# Fitting a minibinder to the helical face of a lactose-specific EIIA protein

A surface that mixes oily and polar groups poses a chemical problem. Covering its methionines, leucines and phenylalanines releases water favorably, but covering the amides, hydroxyls and carboxylates between them costs energy unless they find new partners. The target here, the lactose-specific EIIA component of the phosphotransferase system (PTS) from Vagococcus, presented such a surface to a 70-residue minibinder. All structures and outcomes below were predicted by computation, and none was tested experimentally.

Target sequence: MDQQMQAFQIIAKAGDAFSKQMEAISLAGDNQFEKAEELLESAKEDLNAAHQVQTDILTAEAQGTPMETTPIIVHAQDHLTKAMMGDFFVREQIKLYKRIEKLENK

Starting binder sequence: MSELARIAAEGVQEAARLIKESDDPDEKKRIFMKAYDRLAPFLGEAKARGNLKDILRIELGFQVLYPALN

Co-folded model of the target and the binder:
Amino acid sequence: MDQQMQAFQIIAKAGDAFSKQMEAISLAGDNQFEKAEELLESAKEDLNAAHQVQTDILTAEAQGTPMETTPIIVHAQDHLTKAMMGDFFVREQIKLYKRIEKLENK
Amino acid sequence: MSELARIAAEGVQEAARLIKESDDPDEKKRIFMKAYDRLAPFLGEAKARGNLKDILRIELGFQVLYPALN
């Protein structure tokens, strides 16, 4: 698989992860925490898959296939980084919603 | 390696050390996010210059930290 196709795979998987993260926030805001956690686990699987594609590119470079320095590969990294950071923001926000729900039920 | 990428790499190496020394998953996550905040000006400068190689080196370096958070 060439690196342009790998970049598109990273973009797609990271985008899917981010979309699931945004939906999980909405679910958690409605106190649907089990569904939110299920979505976050699915998003994490997408993130791990996207990171594996990037790792494959780095492994191939170590074995003699240079990494291409192109705008699409850079764009893919932006998506991946965004989704990695999104995972932590979403999980912290869910903690806040759980505390709010607990206070509302006192 | 350019000066921008070298400085960012040093910051990532320090974050990796701090993450390894921590036993608190929440602290590891804060170190990860703070590492990005510290590298962001160098990434922004690389993007402003259009230096694709520096952008890649900085972002790939940061992403190496991600597995250690799990």

The binder began with its second and third helices against the target. From helix 2, Lys29, Met33 and Tyr36 covered the region around target Met85 and Phe88. Helix 3 ran from Leu52, beside the target loop containing Thr69, past Glu59 and Gln63, opposite target Gln77 and Thr81, to Tyr66 and Pro67. Each candidate was made from the working design, meaning the best so far, and compared with it.

## 1. L60E/Y66W

With L60E/Y66W, predicted affinity was lowered relative to the starting design. Binder Leu60 had rested against target Gln54, Met67 and Gln77, and binder Tyr66 against target Met84. The candidate could not be placed reliably, so its new contacts were unknown. A partly buried carboxylate or an oversized indole could have been responsible, and neither replacement was kept.

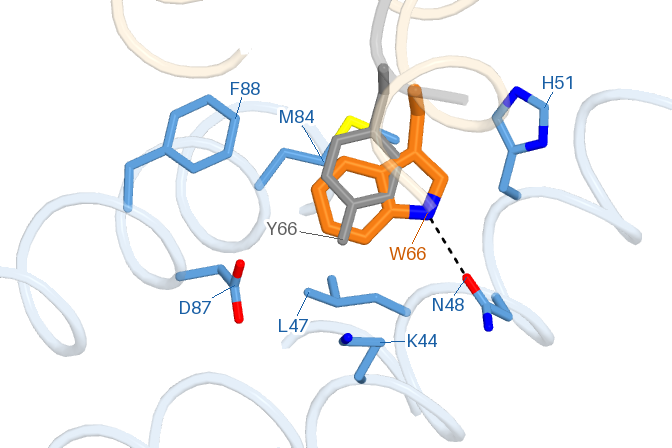
Y66W, with the old side chain in gray, the new one in orange, and target residues including Leu47, Met84 and Asp87 in blue. Throughout, dashed lines are the polar contacts of just the one model drawn; the text goes by what most predictions agree on, which may be fewer bonds.

## 2. E59K/L60Y

Predicted affinity for the E59K/L60Y variant went down sharply. Binder Glu59 had sat close to the like charge of target Asp78, so lysine might have seemed a natural fit. However, the glutamate had also hydrogen-bonded to target Thr81, and tyrosine demanded more room than binder Leu60 beside target Met67. No dependable arrangement emerged to distinguish these possible costs, and the starting design stayed.

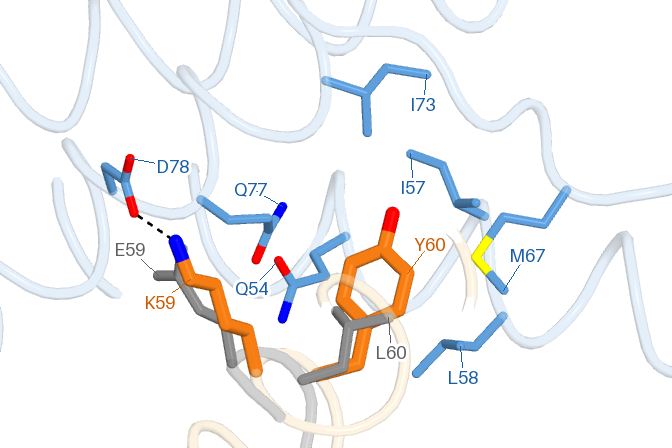
E59K/L60Y near target Gln54, Met67, Gln77 and Asp78.

## 3. L56I/E59L/P67Q

The L56I/E59L/P67Q mutant was expected to bind more avidly, and it became the working design. Binder Leu59 lay against target Gln77, Asp78 and Thr81, giving up a side-chain hydrogen bond but ending the repulsion between carboxylates. Binder Ile56 retained target Thr69 and Val74 while losing Ile73, and binder Gln67 met target His51 as proline had.

Helix 2 also adjusted: a salt bridge from binder Lys29 to target Glu92 appeared, and one from binder Asp26 to target Lys95 disappeared. Relief of repulsion was a plausible reason for the gain, though no replacement was isolated.

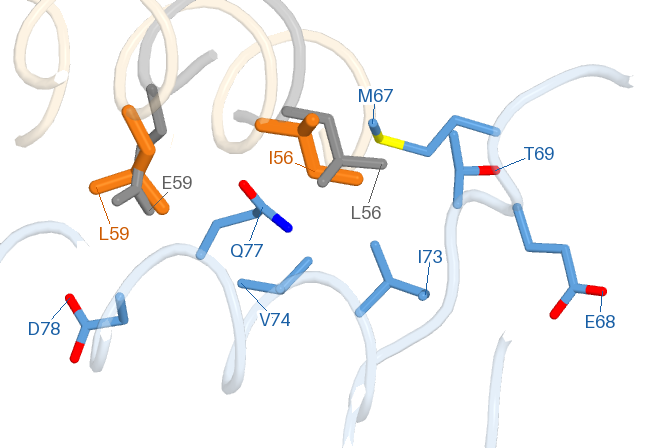
L56I/E59L beside target Thr69, Val74, Gln77 and Asp78.

## 4. L52F/I56T

Swapped into the working design, L52F/I56T severely impaired predicted binding and was dropped. Binder Leu52 had fitted against target Thr69, Thr70, Pro71 and Val74, with binder Ile56 sharing that patch one helical turn along. The new complex was too uncertain to interpret. A rigid ring may have fitted the loop poorly, or threonine may have supplied too little nonpolar surface.

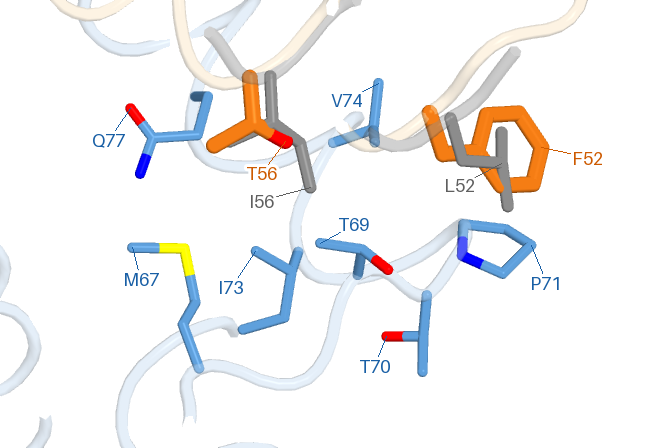
L52F/I56T with target Thr69, Thr70, Pro71 and Val74.

## 5. A40M/I56L/L59N

Relative to the working design, A40M/I56L/L59N was predicted to bind far worse. Binder Ala40, in helix 2, had no persistent target contact, and I56L restored the starting residue. L59N put a polar amide where leucine had covered target Gln77, Asp78 and Thr81. Without a trustworthy structure, the loss could not be assigned, and all three replacements were discarded.

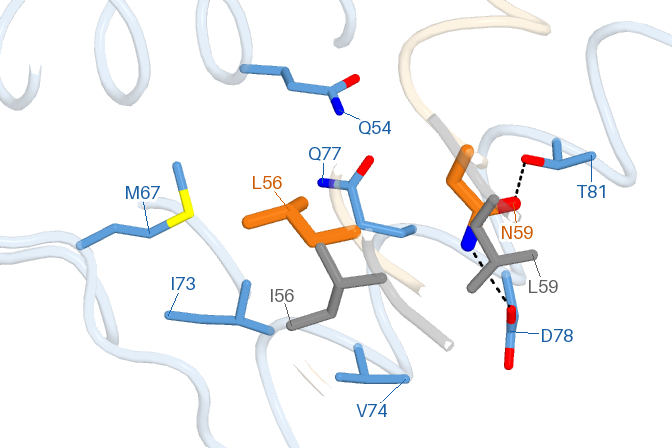
I56L/L59N opposite target Val74, Gln77, Asp78 and Thr81.

## 6. K29F/L52S/Q67L

When K29F/L52S/Q67L was introduced, the computed verdict was a large impairment. Phenylalanine could not preserve the salt bridge from binder Lys29 to target Glu92, serine offered much less surface to the target's Thr69 loop, and leucine removed an amide beside target His51. Any of these might have mattered, but the binder's placement was unresolved. The working design stood.

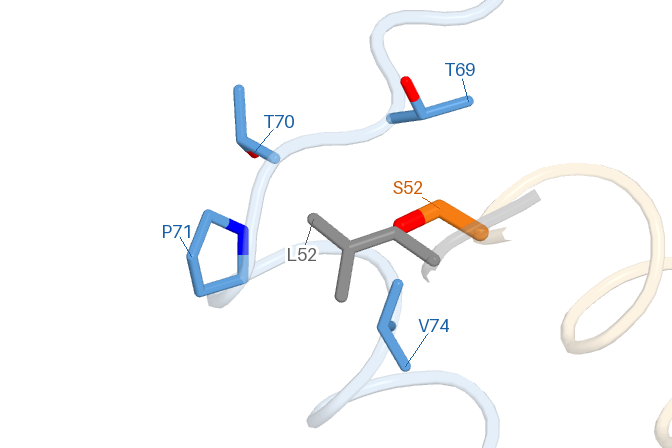
L52S beside target Thr69, Thr70, Pro71 and Val74.

## 7. K47R/L60I

With K47R/L60I, predicted affinity was raised, and both replacements were carried forward. Binder Lys47, in helix 2, had only grazed target Asp78 in the working design, whereas arginine formed a salt bridge with it. Binder position 60 exchanged contact with target Leu58 for light brushes against Gln54, Leu58, Met67 and Gln77. The salt bridge offered one plausible explanation, since arginine's long reach and flat guanidinium suit a carboxylate, but this candidate alone could not separate the two changes.

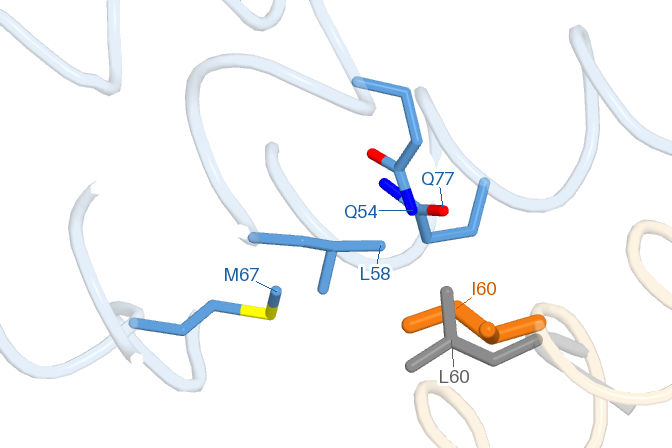
L60I among target Gln54, Leu58, Met67 and Gln77.

## 8. R47Y/L69V

Predicted affinity for the R47Y/L69V variant fell steeply, and it was set aside. Binder Tyr47 still reached target Asp78, but a neutral hydrogen bond took the place of the salt bridge. Binder Val69 touched target Phe88 as leucine had, while binder Tyr66 lost contact with target Leu47. Both the missing charge and looser packing near the end of helix 3 may have contributed.

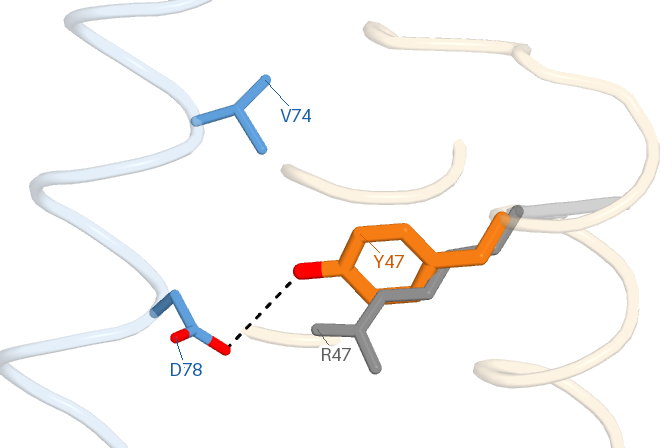
R47Y with target Val74 and Asp78.

## 9. R47L/N70Q

The R47L/N70Q mutant was expected to bind less avidly than the working design and was not retained. Leucine at binder position 47 gave up the salt bridge to target Asp78 and found no lasting substitute. At the binder's terminus, Gln70 hydrogen-bonded to target Lys44, which asparagine had scarcely reached. That peripheral bond apparently did not repay the lost charge pair.

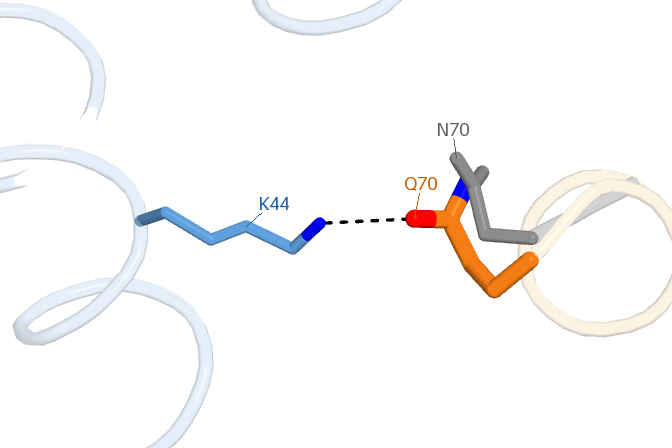
N70Q next to target Lys44.

## 10. L52N

Swapped into the working design, L52N boosted predicted binding and was adopted. Leucine had spread across target Thr69, Thr70, Pro71 and Val74. Binder Asn52 kept only Thr69 and Val74 of those target partners, but added a hydrogen bond to the Thr69 backbone. Because the replacement came alone, the gain belonged to it. Loops often leave backbone groups free, and satisfying one seemed worth more here than broader nonpolar contact.

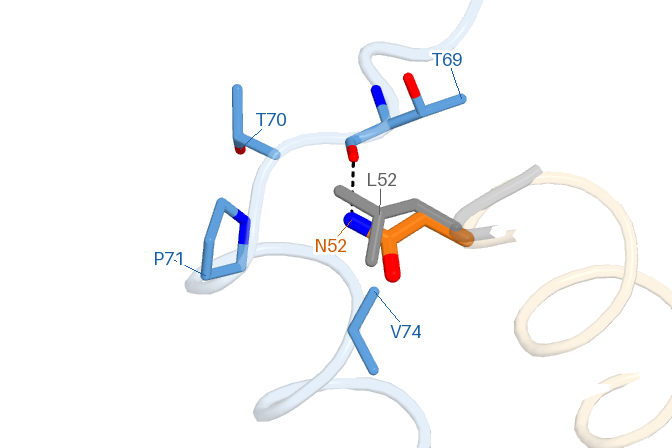
L52N against target Thr69, Thr70, Pro71 and Val74.

## 11. N52M/F62W/Q63M

Relative to the working design, N52M/F62W/Q63M was modelled as binding far worse and was rejected. Binder Gln63 had hydrogen-bonded to target Gln54, Gln77 and Thr81 while nestling against Leu80 and Met84. Methionine could reproduce neither that amide chemistry nor the loop bond of binder Asn52, and tryptophan enlarged binder Phe62 beside target Thr81. These remained suspected costs, since no convincing complex was obtained.

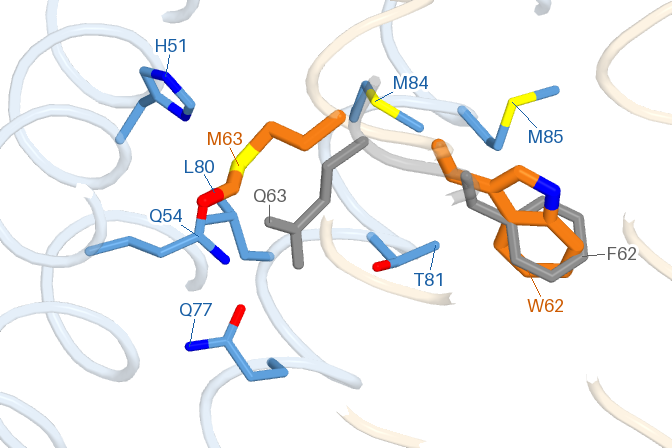
F62W/Q63M near target Gln54, Gln77, Thr81 and Met85.

## 12. R47Y/Y66L

When R47Y/Y66L was introduced, the prediction was a severe impairment, leaving the working design unchanged. Binder Tyr66 had laid its ring against target Met84 and Met85 and hydrogen-bonded to Asp87, a double role that leucine could not fill. The charge facing target Asp78 was removed as well. The new geometry was unreliable, so either loss could have dominated.

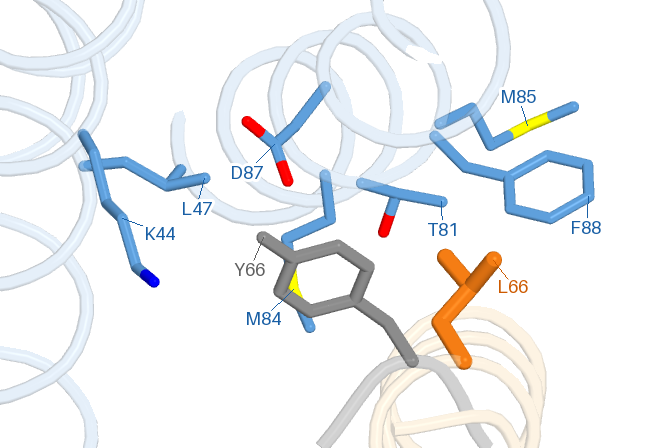
Y66L among target Lys44, Met84, Met85 and Asp87.

## 13. N51D/N52L/L59N

With N51D/N52L/L59N, predicted affinity was lowered, and the candidate was dropped. Binder loop position 51 made no consistent target contact before or after. Binder Leu52 regained its old contacts but forfeited the backbone bond to target Thr69, reversing an earlier gain. Binder Asn59 hydrogen-bonded to target Asp78 and Thr81, yet lost leucine's packing against them. New hydrogen bonds thus did not guarantee improvement, perhaps because polar groups must shed water to form them.

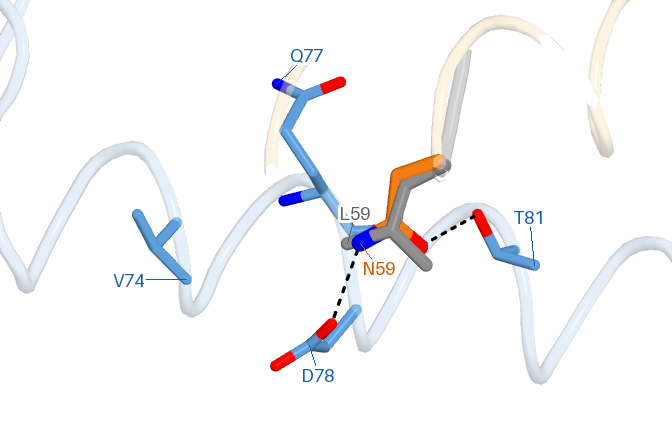
L59N facing target Val74, Gln77, Asp78 and Thr81.

## 14. I56M/F62L/Q63R

Predicted affinity for the I56M/F62L/Q63R variant dropped greatly, and nothing was carried forward. Binder Ile56 had fitted among target Thr69, Ile73, Val74 and Gln77, and binder Phe62 had covered target Thr81. Methionine added flexibility and leucine removed a ring. Unlike the amide of binder Gln63, arginine's side chain could donate hydrogen bonds but not accept them. No secure placement was available to test these explanations.

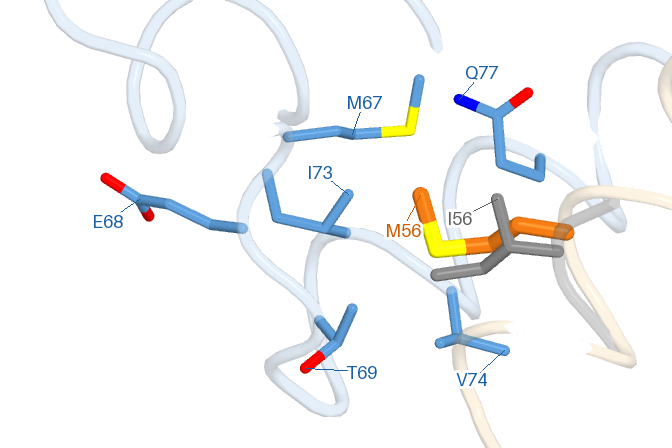
I56M beside target Thr69, Ile73, Val74 and Gln77.

## 15. K29Q/Q63L

The K29Q/Q63L mutant was expected to bind much less avidly and was discarded. K29Q removed the charge paired with target Glu92, and Q63L removed the amide linking target Gln54, Gln77 and Thr81. The resulting contacts were uncertain. Another large loss involving binder Gln63 suggested that its polar network mattered, although it had never been replaced alone.

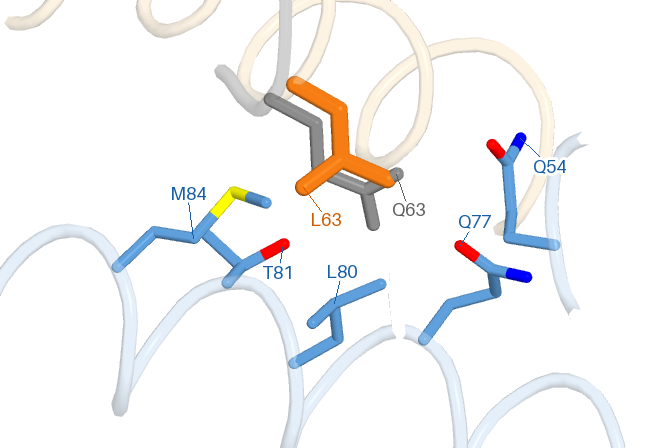
Q63L with target Gln54, Gln77, Leu80, Thr81 and Met84.

## 16. N52R/L59V/L69V

Placed in the working design, N52R/L59V/L69V strongly impaired computed binding and was not kept. Arginine was much longer than the asparagine that had bonded to target Thr69. The valines shortened the side chains facing target Thr81 and Phe88, and valine also favors helices less than leucine does. With the complex poorly defined, these were only possible causes.

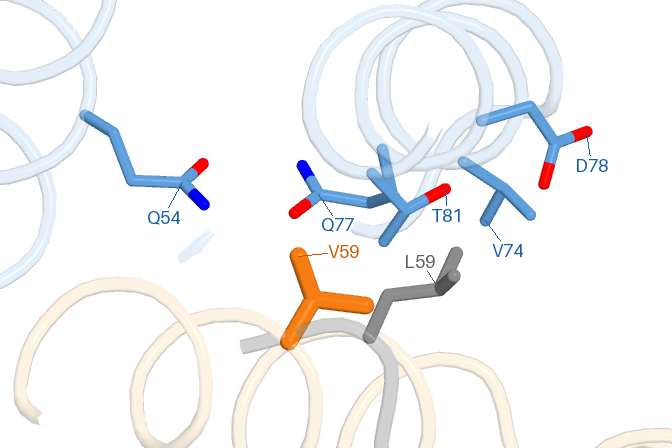
L59V near target Gln77, Asp78 and Thr81.

## 17. F42L/K53Q

Relative to the working design, F42L/K53Q was predicted to bind better, and both replacements were adopted. Binder position 42, in helix 2, had no sustained target contact with either side chain, and binder Gln53 leaned on target Thr69 just as lysine had. Elsewhere, binder Phe62 gained contact with target Met85. A small shift of the helices was conceivable, but contacts at the replaced positions did not explain the gain.

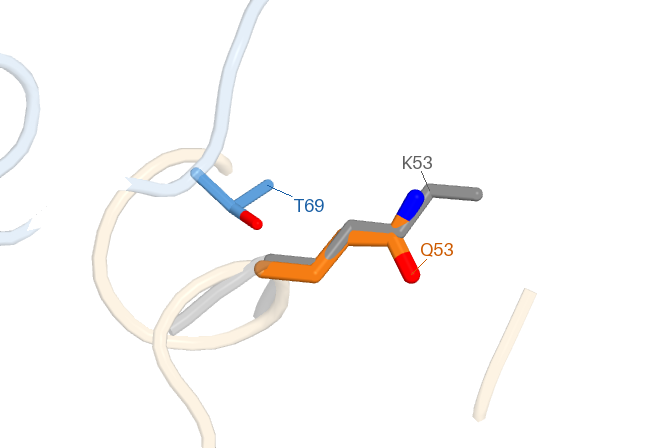
K53Q next to target Thr69.

## 18. I56V/I60S/F62L

When I56V/I60S/F62L was introduced, the computed verdict was a major impairment, so the working design remained. All three side chains shrank. Binder Val56 lost target Thr69 and Val74 while picking up Met67, binder Ser60 traded target Met67 for a hydrogen bond to Gln54, and binder Leu62 no longer reached target Met85. The bonds from binder Gln63 to target Gln54 and from the binder Leu59 backbone to target Thr81 also vanished. Thinner packing may have unsettled the neighboring polar contacts.

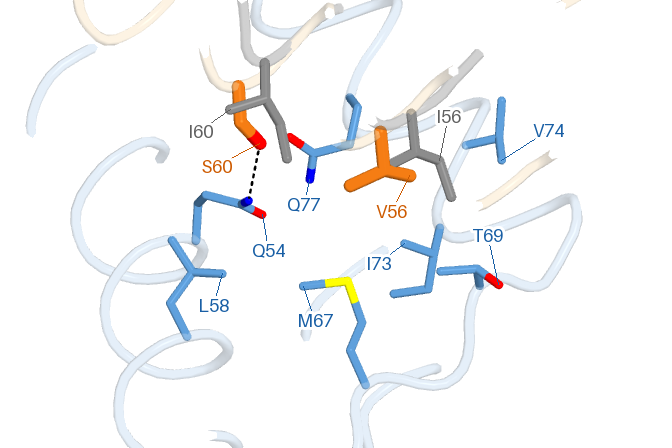
I56V/I60S among target Gln54, Met67, Thr69, Val74 and Gln77.

## 19. I60L

With I60L, predicted affinity was neither appreciably raised nor lowered, and isoleucine stayed. Binder Ile60 had touched target Met67, whereas leucine turned to target Leu58. The two nonpolar contacts appeared interchangeable. This reversal also pointed to K47R as the likelier source of the gain in candidate 7, although the surrounding sequence had since changed.

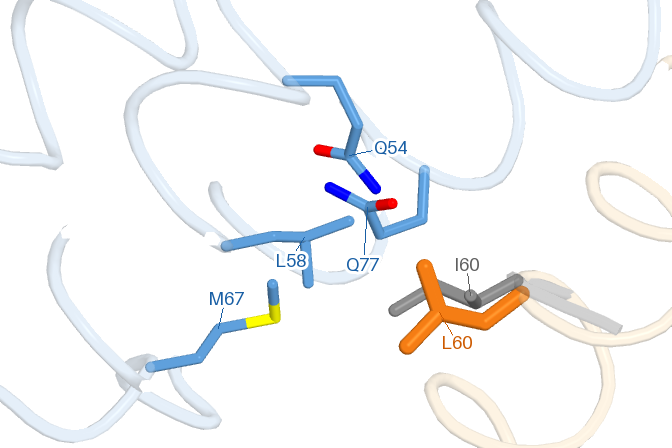
I60L with target Gln54, Leu58, Met67 and Gln77.

## The resulting design and what this target wanted

The best design was candidate 17, which carried F42L/K47R/L52N/K53Q/L56I/E59L/L60I/P67Q. It was predicted to bind far better than the start, and its interface was modelled with confidence.

Final binder sequence: MSELARIAAEGVQEAARLIKESDDPDEKKRIFMKAYDRLAPLLGEARARGNNQDIIRILIGFQVLYQALN

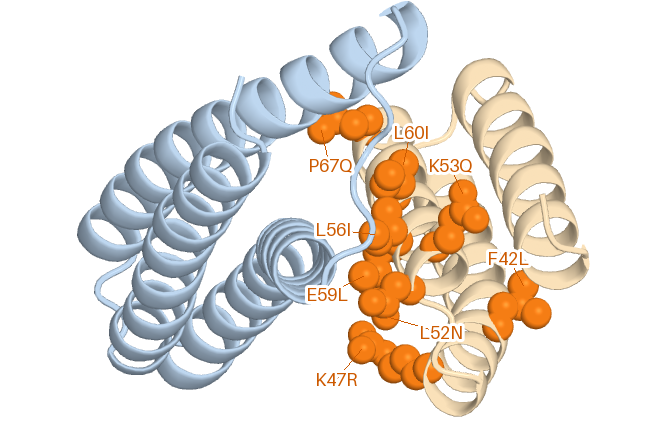
The whole final complex, with the target in pale blue, the binder in pale orange, and side chains that differ from the start as orange spheres.

The predictions favored a third helix with substantial nonpolar side chains around well-placed amides. Binder Ile56 covered target Val74, binder Leu59 lay across target Gln77, Asp78 and Thr81, and binder Phe62 met target Thr81 and Met85. Binder position 60 accepted either isoleucine or leucine. Among the amides, binder Asn52 bonded to the backbone of the target loop, the only gain shown by a single replacement, and binder Gln63 joined target Gln54, Gln77 and Thr81. Binder Tyr66 combined ring contact on target Leu47 and Met84 with hydrogen bonds to target Lys44 and Asp87.

On helix 2, the predictions favored positive charges opposite the target's acids, with Arg47 facing target Asp78 and Lys29 facing target Glu92. Between them, binder Phe32, Met33 and Tyr36 covered the oily patch of target Met85, Phe88 and Phe89, although those binder positions were never varied.

The predictions disfavored candidates that removed those positive charges, replaced binder Gln63 or Tyr66, or shrank several helix 3 side chains together. Leucine at binder position 59 appeared preferable to charged, polar or shorter residues. These warnings came from combined replacements and so were less certain for any one position. Overall, the modelled site rewarded a polar group that met a specific partner while the nonpolar packing along the middle of the helix stayed intact.